The target is the iron complex transport system ATP-binding protein from Pseudomonadota.

Target sequence: MSITGIELSTENLALAPDGHRLVDCLNWQVKRGEFWCILGQNGVGKSSLLYALGGLLPLESGRVLLDGVPLAEWPAQELALKHGLMPQQQVDHCSCKVLATVLSGRFPDPDVIGSGNSVNHAVAHAALASVGLTHKADMDVSTLSAGERQRVALATLLVQDPALMLLDEPVAHQDASQQLAMMRFIRELASKHTVISACHDIDLAARFATHVLVLAEGRHWLGTADDVLTVDILQQAFDCRFELKVSGSARSFIPY

Starting nanobody, numbered sequentially along the chain: AVQLQASGGGFVQPGGSLRLSCAASGFPGIGLIMGWFRQAPGKEREFVSSIGRYFGNTNYADSVKGRFTISRDNSKNTVYLQMNSLRAEDTATYYCAKVYLLSRAVLEIYWGQGTQVTVSS

Backbone model:
């Protein structure tokens, strides 16, 4: 069984969209099969970093590498198959069926050209079934709730099957029970992929992520979730006090 | 090694209950759905019930709705079929199946060994 993950690294990465420096001198190594959560206050640069890793934002300086090759040096067709992005907001300006949206995950693959392939439809239906949306396959995506649109995006990524998955706030529109289901799914994806997620829920990151990158103004901390998620680091990064509660192996960081 | 181990079949009187279990291990790729099918002698294999791996969504054949309940235990990678109010027409070999995505173009269905359910006086 092939492992579809990819190594990602950054070398002295700096981001300053709109002239405001959000990330500076980031040297980061993401190995195959790791699940990283990027944490930090809103506006600190989590989404900007995620989009820069996907080649969707220009860098101020430094570079991003996939398997040791800078993004700019990847052949465009190969790069399109290597990564997939789940954006924070699913804004649809066209009238598209749910099934068609999920099928678009096959779009970078040459075998999708000449669509009508029953194998692609079977895969798309199975992906929709896995996220509980089988009954909505023929509905217009514009009629879905924000949480349902997130699940369509997840099914689309599953069909795409990229080596690198970049997830921007994947649980933001799910209720509490569905947030756990989504995080369990993402953790399972990380067994076969490389996954980087921007997330604001510290306790979900502590529970599900293997590693974390914590961003603050002018600073960052990275490493295993166990090493980095401490009261001291979180107080610096979030500019508030935290109380740590431990129940068995579970950790909860309560702001006060 | 891929394993899909079904158990819990047996003899039962009409109106009785049985609980089938199916444990999965060693599967490659991304598991999507687990479920139960059944096959009576001389008939085609038919769908009974399924449960989604991640969100727990369930489906049932019309013939078993209200009588059968599918559930799962993620810690044991096991699905269960609670069969209540059993009828003679439920007599069949019951097969556990797992649907998984090996790669973008390869959807696989793996069938476990069957377990016999017999409903008679």
């Amino acid at each position: 069984m092939s492992i579809t993950g990819i190594e990602l690294s950054t070398e002295n990465l700096a981001l300053a969209p709109d002239g405001h420096r959000l990330v500076d001198c980031l040297n980061w190594q993401v190995k195959r099969g790791e699940f990283w959560c990027i944490l930090g206050q809103n506006g600190v640069g989590k989404s900007s970093l995620l989009y820069a890793l996907g080649g969707l934002l220009p860098l101020e300086s430094g570079r991003v590498l996939l398997d040791g090759v800078p993004l700019a040096e990847w052949p465009a067709q190969e790069l399109a198959l290597k990564h997939g992005l789940m954006p924070q907001q699913q804004v649809d300006h066209c009238s598209c069926k749910v099934l068609a949206t999920v099928l678009s995950g096959r779009f970078p693959d040459p075998d999708v050209i000449g669509s009508g392939n029953s194998v692609n439809h079977a895969v798309a239906h199975a992906a929709l079934a896995s996220v509980g949306l089988t009954h909505k396959a023929d509905m217009d995506v514009s009629t879905l709730s924000a949480g349902e649109r997130q699940r369509v995006a997840l099914a689309t990524l599953l069909v795409q099957d990229p080596a690198l998955m970049l997830l921007d706030e994947p649980v933001a529109h799910q209720d509490a029970s569905q947030q756990l289901a989504m995080m369990r799914f993402i953790r399972e994806l990380a067994s076969k992929h490389t996954v980087i997620s921007a997330c604001h829920d510290i306790d979900l990151a502590a529970r599900f992520a293997t590693h974390v990158l914590v961003l603050a103004e002018g600073r960052h901390w990275l490493g295993t979730a166990d090493d980095v998620l401490t009261v001291d680091i979180l107080q610096q990064a979030f500019d508030c006090r935290f109380e740590l509660k431990v129940s068995g192996s579970a950790r909860s960081f309560i702001p006060y | 090694a891929v394993q899909l181990q079904a158990s819990g079949g047996g003899f039962v009187q009409p109106g009785g209950s049985l609980r089938l279990s199916c444990a999965a291990s060693g599967f490659p790729g991304i598991g999507l759905i687990m479920g139960w099918f059944r096959q009576a002698p001389g008939k085609e294999r038919e769908f009974v019930s399924s449960i989604g791996r991640y969100f727990g969504n369930t489906n049932y054949a019309d013939s078993v709705k209200g009588r059968f309940t599918i559930s799962r235990d993620n810690s044991k990678n096991t699905v269960y079929l609670q069969m209540n109010s059993l009828r003679a027409e439920d007599t069949a070999t019951y097969y556990c199946a797992k649907v998984y995505l090996l790669s973008r173009a390869v959807l696989e269905i793996y069938w476990g060994q069957g377990t016999q359910v017999t409903v008679s006086s």

All structures and outcomes described here come from computation, and none has been measured experimentally.

## Round 1: P28F

The swap P28F replaces a proline in the binder's CDR1 that has no consistent contact with the target. The predicted stability of the complex is essentially unchanged, so the starting sequence remains the working design. F28 only grazes target M1, which suggests that the ring finds little surface to bury.

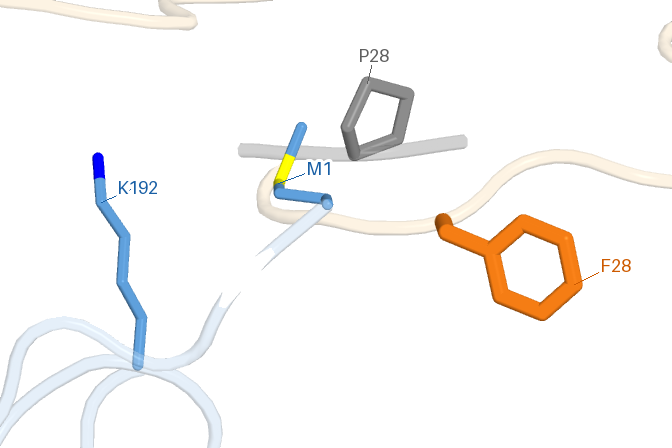
P28F with target M1 and K192, showing the old side chain in gray, the new one in orange and target residues in blue. In every panel, a dashed line is a polar contact in that particular model; only those that persist from model to model count as bonds in the text.

## Round 2: S103P

In CDR3, S103P replaces a serine that brushes target D161. The swap is predicted to stabilize the complex and is carried forward.

P103 rests against target T4, and other contacts shift. Binder I33 now meets target A129, binder A105 meets target V159, and the backbone of binder R104 hydrogen-bonds to target D161. Meanwhile, R104 leaves target Q160 and binder L101 leaves target V123. Because proline restricts the backbone, it may hold the loop in a better-fitting shape.

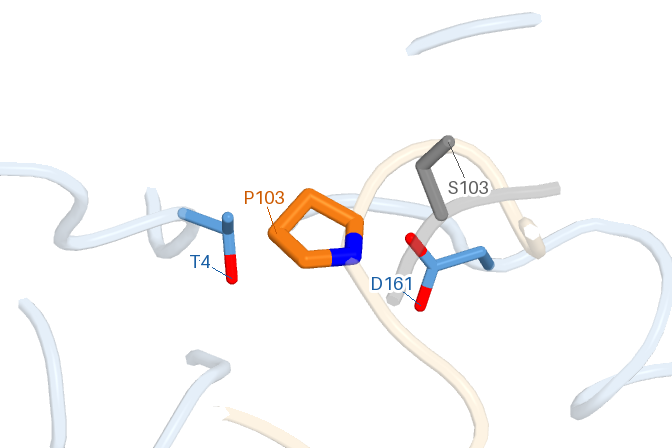
S103P with target T4 and D161.

## Round 3: L32F

L32F enlarges a CDR1 leucine that lies against A126 and S130 on a target helix. The change is computed to be unfavorable, and leucine stays. The variant cannot be placed reliably on the target, so its contacts are unknown. A rigid ring may be too bulky for a position so close to the helix.

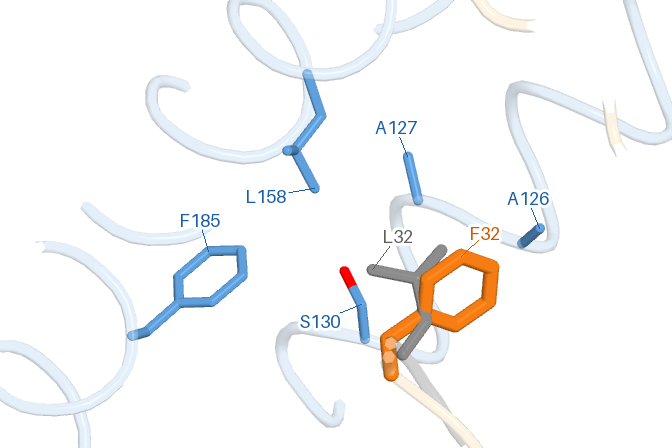
L32F with target A126, A127, S130, L158 and F185.

## Round 4: F27K

Binder F27, in CDR1, makes only glancing contact with target E188, and F27K puts a positive charge there. The computed effect is neutral, and the swap is not kept. K27 does form a salt bridge with E188, but the attraction may do little more than repay the cost of taking water away from both charges.

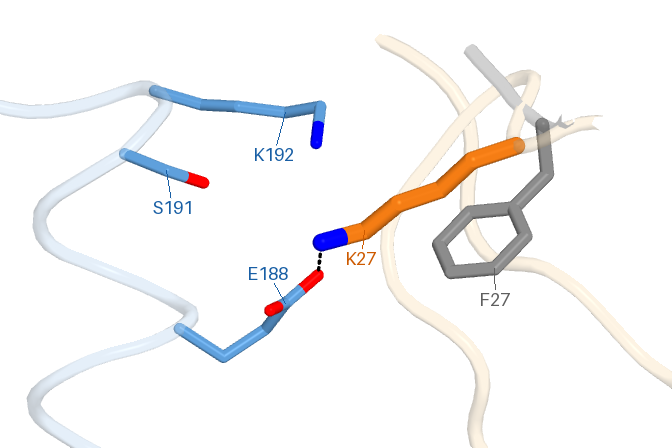
F27K with target E188, S191 and K192.

## Round 5: F27Y

F27Y adds a hydroxyl to the same phenylalanine at the edge of target E188. It is predicted neither to stabilize nor to destabilize the complex, so F27 remains. Y27 just reaches target K192. With phenylalanine, lysine and tyrosine all faring alike, this position appears peripheral.

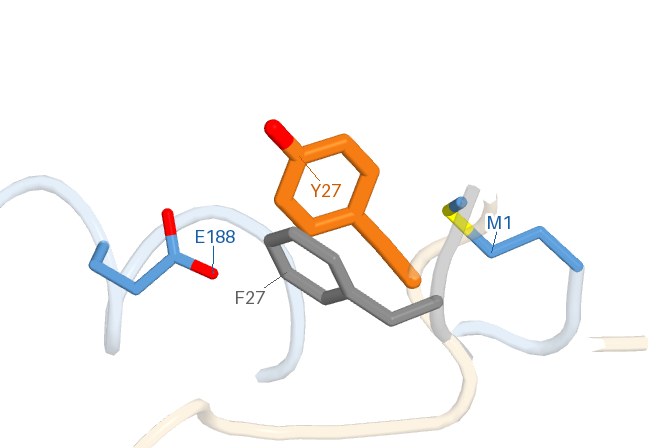
F27Y with target M1 and E188.

## Round 6: N57D

In CDR2, N57D replaces an asparagine that sits against target G132 and hydrogen-bonds to the backbone of target A129. This swap is computed to be favorable and enters the working design.

D57 stays against G132 but exchanges the A129 bond for hydrogen bonds to the backbone and side chain of target T134. A carboxylate accepts hydrogen bonds well from both a backbone NH and a threonine hydroxyl, which probably explains why it suits this target loop.

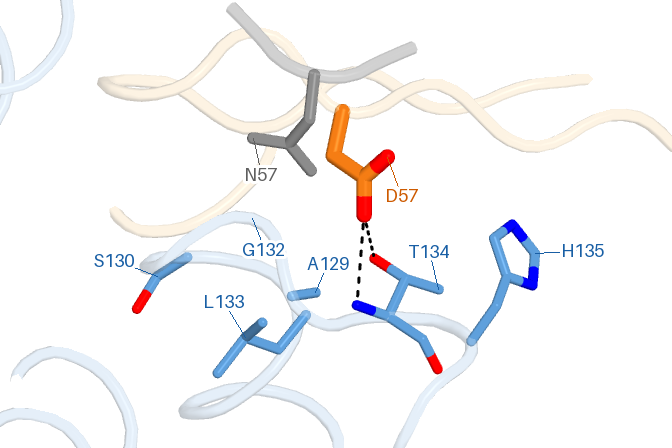
N57D with target A129, S130, G132, L133, T134 and H135.

## Round 7: P28G

P28G turns the CDR1 proline, which still lacks a regular target partner, into flexible glycine. No appreciable change in stability is predicted, and proline is retained. G28 merely skims target K192. Together with P28F, this suggests that neither size nor rigidity matters much here.

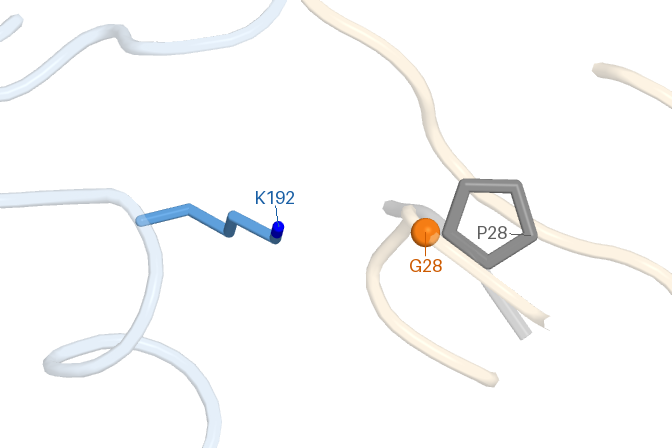
P28G with target K192.

## Round 8: I109T

I109T places a smaller, more polar residue at a CDR3 position with no sustained target contact. The complex is predicted to be stabilized, and the working design takes on the swap. Binder T109 has no sustained contact either, so the contacts do not explain the gain. An indirect effect on loop shape is possible.

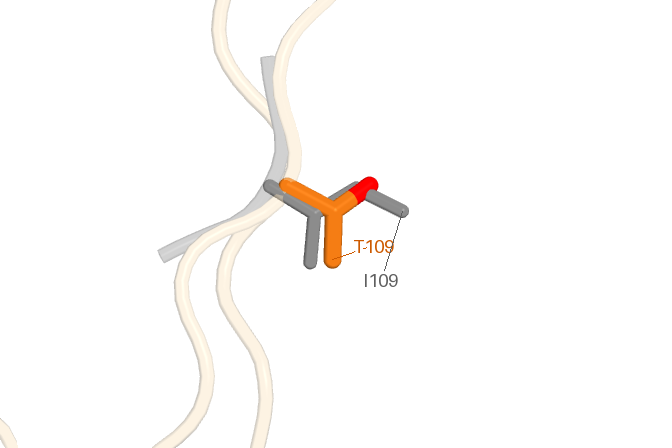
I109T, with no target residue near enough to be drawn.

## Round 9: D57Y

Binder D57 lies against target G132 and hydrogen-bonds to target T134, and D57Y substitutes a large aromatic residue. The swap is predicted to destabilize the complex, so aspartate stays.

Y57 contacts target V131, G132 and R151 and hydrogen-bonds to R151. Binder I30 and F55 both gain contact with target F185, while F55 also reaches target L154 and loses Q178. The bonds to T134 disappear, however, and the broader packing apparently cannot replace them.

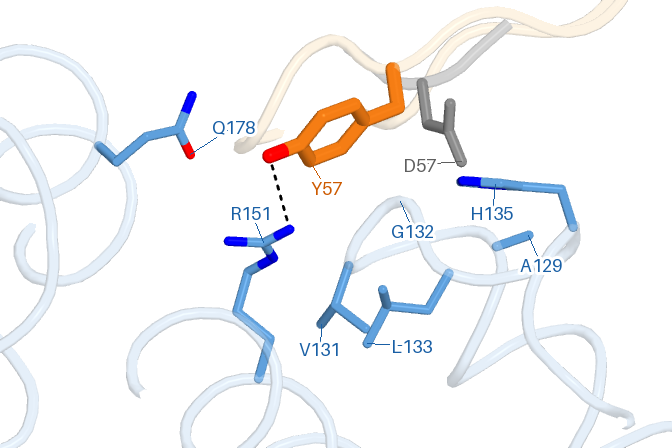
D57Y with target A129, V131, G132, L133, H135, R151 and Q178.

## Round 10: R53I, L102M and R104G

This round combines R53I in CDR2 with L102M and R104G in CDR3. Beforehand, R53 lightly touches target E188, and L102 does the same with target D161. R104 forms salt bridges with target D109 and D111, and its backbone hydrogen-bonds to D161. Together the swaps are computed to be favorable, and all three are kept.

Neither I53 nor M102 holds a contact with the target. G104 gives up the salt bridges, but its backbone keeps the bond to D161 and adds one to target R106. Glycine may let the loop settle more closely, and removing a positive charge near R106 may relieve repulsion. No swap is tested alone, so none can take the credit.

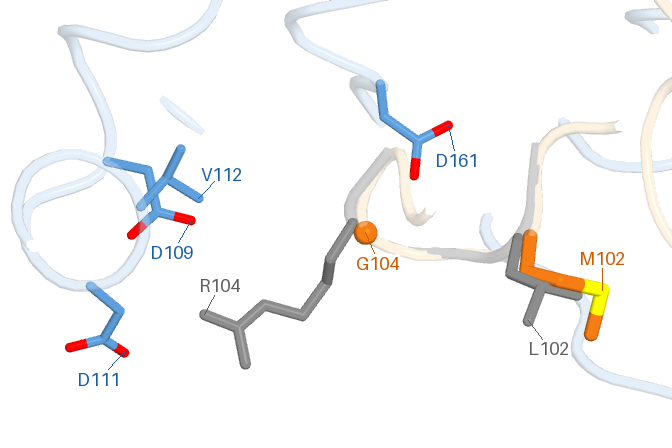
R104G and L102M with target D109, D111, V112 and D161.

## Round 11: Y54R

Y54R replaces the CDR2 tyrosine that leans on target F185 and E188. It is predicted to destabilize the complex severely and is discarded. No dependable bound arrangement emerges for the variant. Although arginine could in principle pair with E188, its flexible, charged side chain probably cannot reproduce the fit of tyrosine against F185.

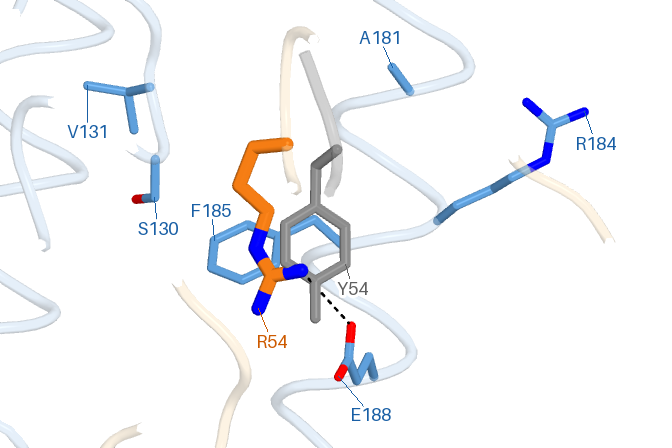
Y54R with target S130, V131, A181, R184, F185 and E188.

## Round 12: E108Y

E108Y exchanges a CDR3 glutamate that makes no lasting contact with the target. The outcome is computed to be neutral, leaving the working design as it is. Y108 also finds no partner, a likely reason for the lack of effect. Binder L101 loses its contact with target L158 at no evident net cost.

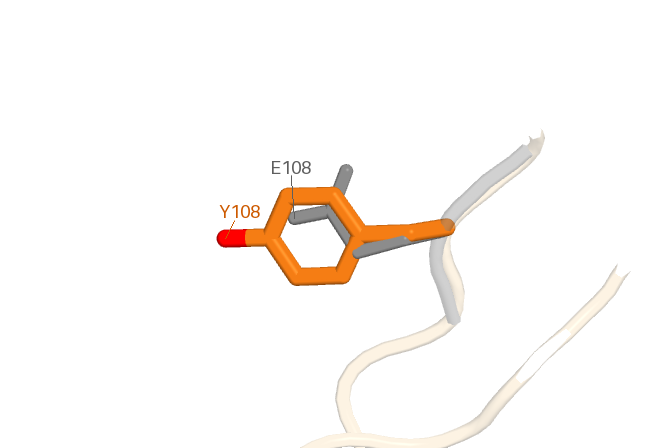
E108Y, with no target residue close enough to show.

## Round 13: I30M

In CDR1, I30M replaces an isoleucine nestled against target E188, L189 and K192. The swap is computed to be unfavorable and is dropped.

M30 keeps E188 and L189 but trades K192 for target F185, while binder D57 loses its hydrogen bond to the backbone of target T134. The longer, more flexible methionine may seat the binder differently, disturbing a contact in another loop.

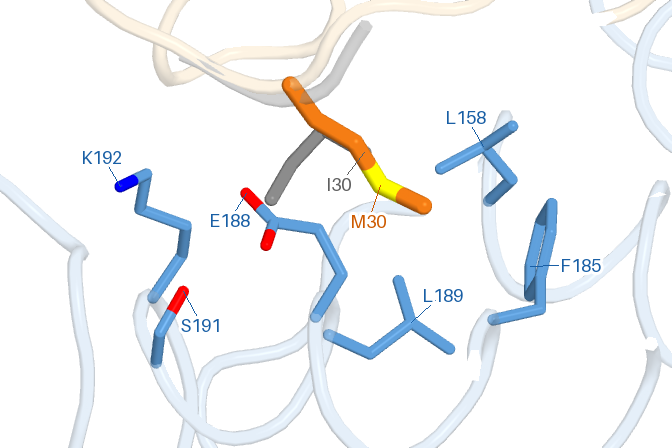
I30M with target L158, F185, E188, L189, S191 and K192.

## Round 14: Y54F, V99E and L107I

Y54F in CDR2 is made together with V99E and L107I in CDR3. In the working design, Y54 contacts target F185 and E188, V99 grazes target A126, and L107 covers target A122, V123 and A126. The combination is predicted to destabilize the complex strongly, and none of it is adopted.

F54 retains its partners and adds target R184, E99 still grazes A126, and I107 loses A122. Elsewhere, binder I33 parts from A126 and binder D57 loses its hydrogen bonds to target T134. A carboxylate beside a largely nonpolar helix face is a plausible cause, but the missing tyrosine hydroxyl or the altered branching at 107 could also contribute.

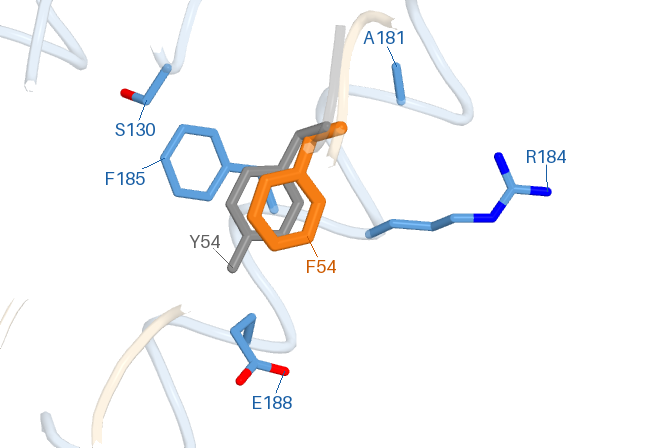
Y54F with target S130, A181, R184, F185 and E188.

## Round 15: G52R

G52R adds a long, charged side chain to a CDR2 glycine in marginal contact with target A129. The result is computed to be highly unfavorable, and glycine stays. The variant yields no trustworthy model of the complex. The binder backbone probably passes too near the target helix to leave room for arginine.

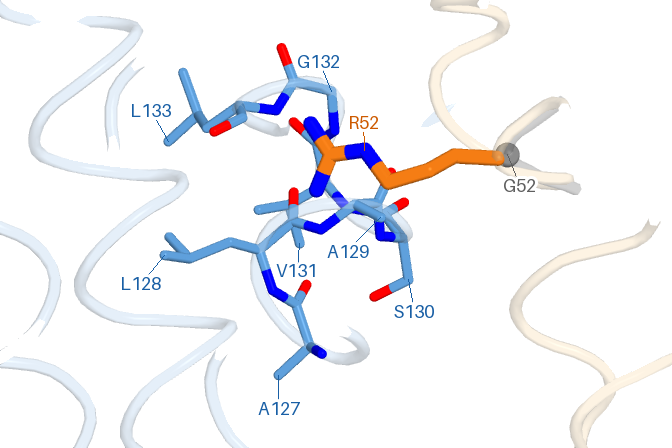
G52R laid onto the earlier design's pose, with target A127, L128, A129, S130, V131, G132 and L133.

## The resulting design

The best design carries R53I, N57D, L102M, S103P, R104G and I109T, and is predicted to form a far more stable complex than the starting nanobody.

Final sequence: AVQLQASGGGFVQPGGSLRLSCAASGFPGIGLIMGWFRQAPGKEREFVSSIGIYFGDTNYADSVKGRFTISRDNSKNTVYLQMNSLRAEDTATYYCAKVYLMPGAVLETYWGQGTQVTVSS

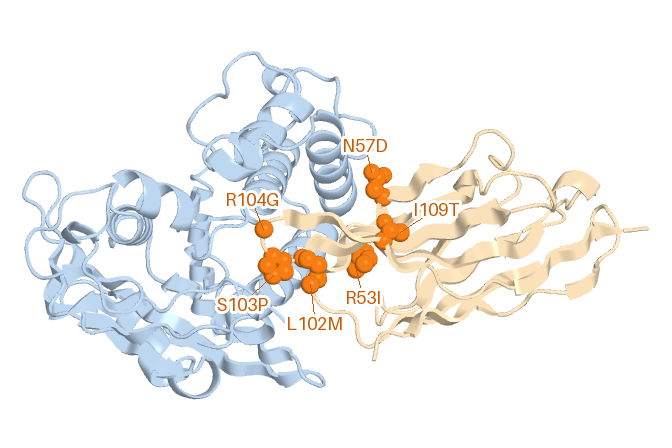
The whole final complex, with the target in pale blue, the binder in pale orange and side chains that differ from the start as orange spheres.

The predictions favor a binder that covers the target's helices with closely fitted hydrophobic side chains. Binder L32, I33 and L107 lie along the stretch from target A122 to S130, while binder I30 meets target E188, L189 and K192. The binder's aromatic residues extend this surface, with Y54 against target F185 and E188, and F55, which is never varied, against a patch including V131, R151 and M182.

Around this core, the predictions favor a short hydrogen-bond acceptor, aspartate, at binder position 57 facing target T134. In CDR3 they favor proline at 103, within a loop whose G104 and A105 backbones bond to target R106. The salt bridges from position 104 appear dispensable, at least alongside R53I and L102M, and threonine is preferred to isoleucine at binder position 109 for unclear reasons.

Binder positions 27, 28 and 108 tolerate the swaps tried but gain nothing from them. The predictions argue against phenylalanine at 32, methionine at 30 and tyrosine at 57, and most strongly against arginine at 52 or 54 and the combination of Y54F, V99E and L107I.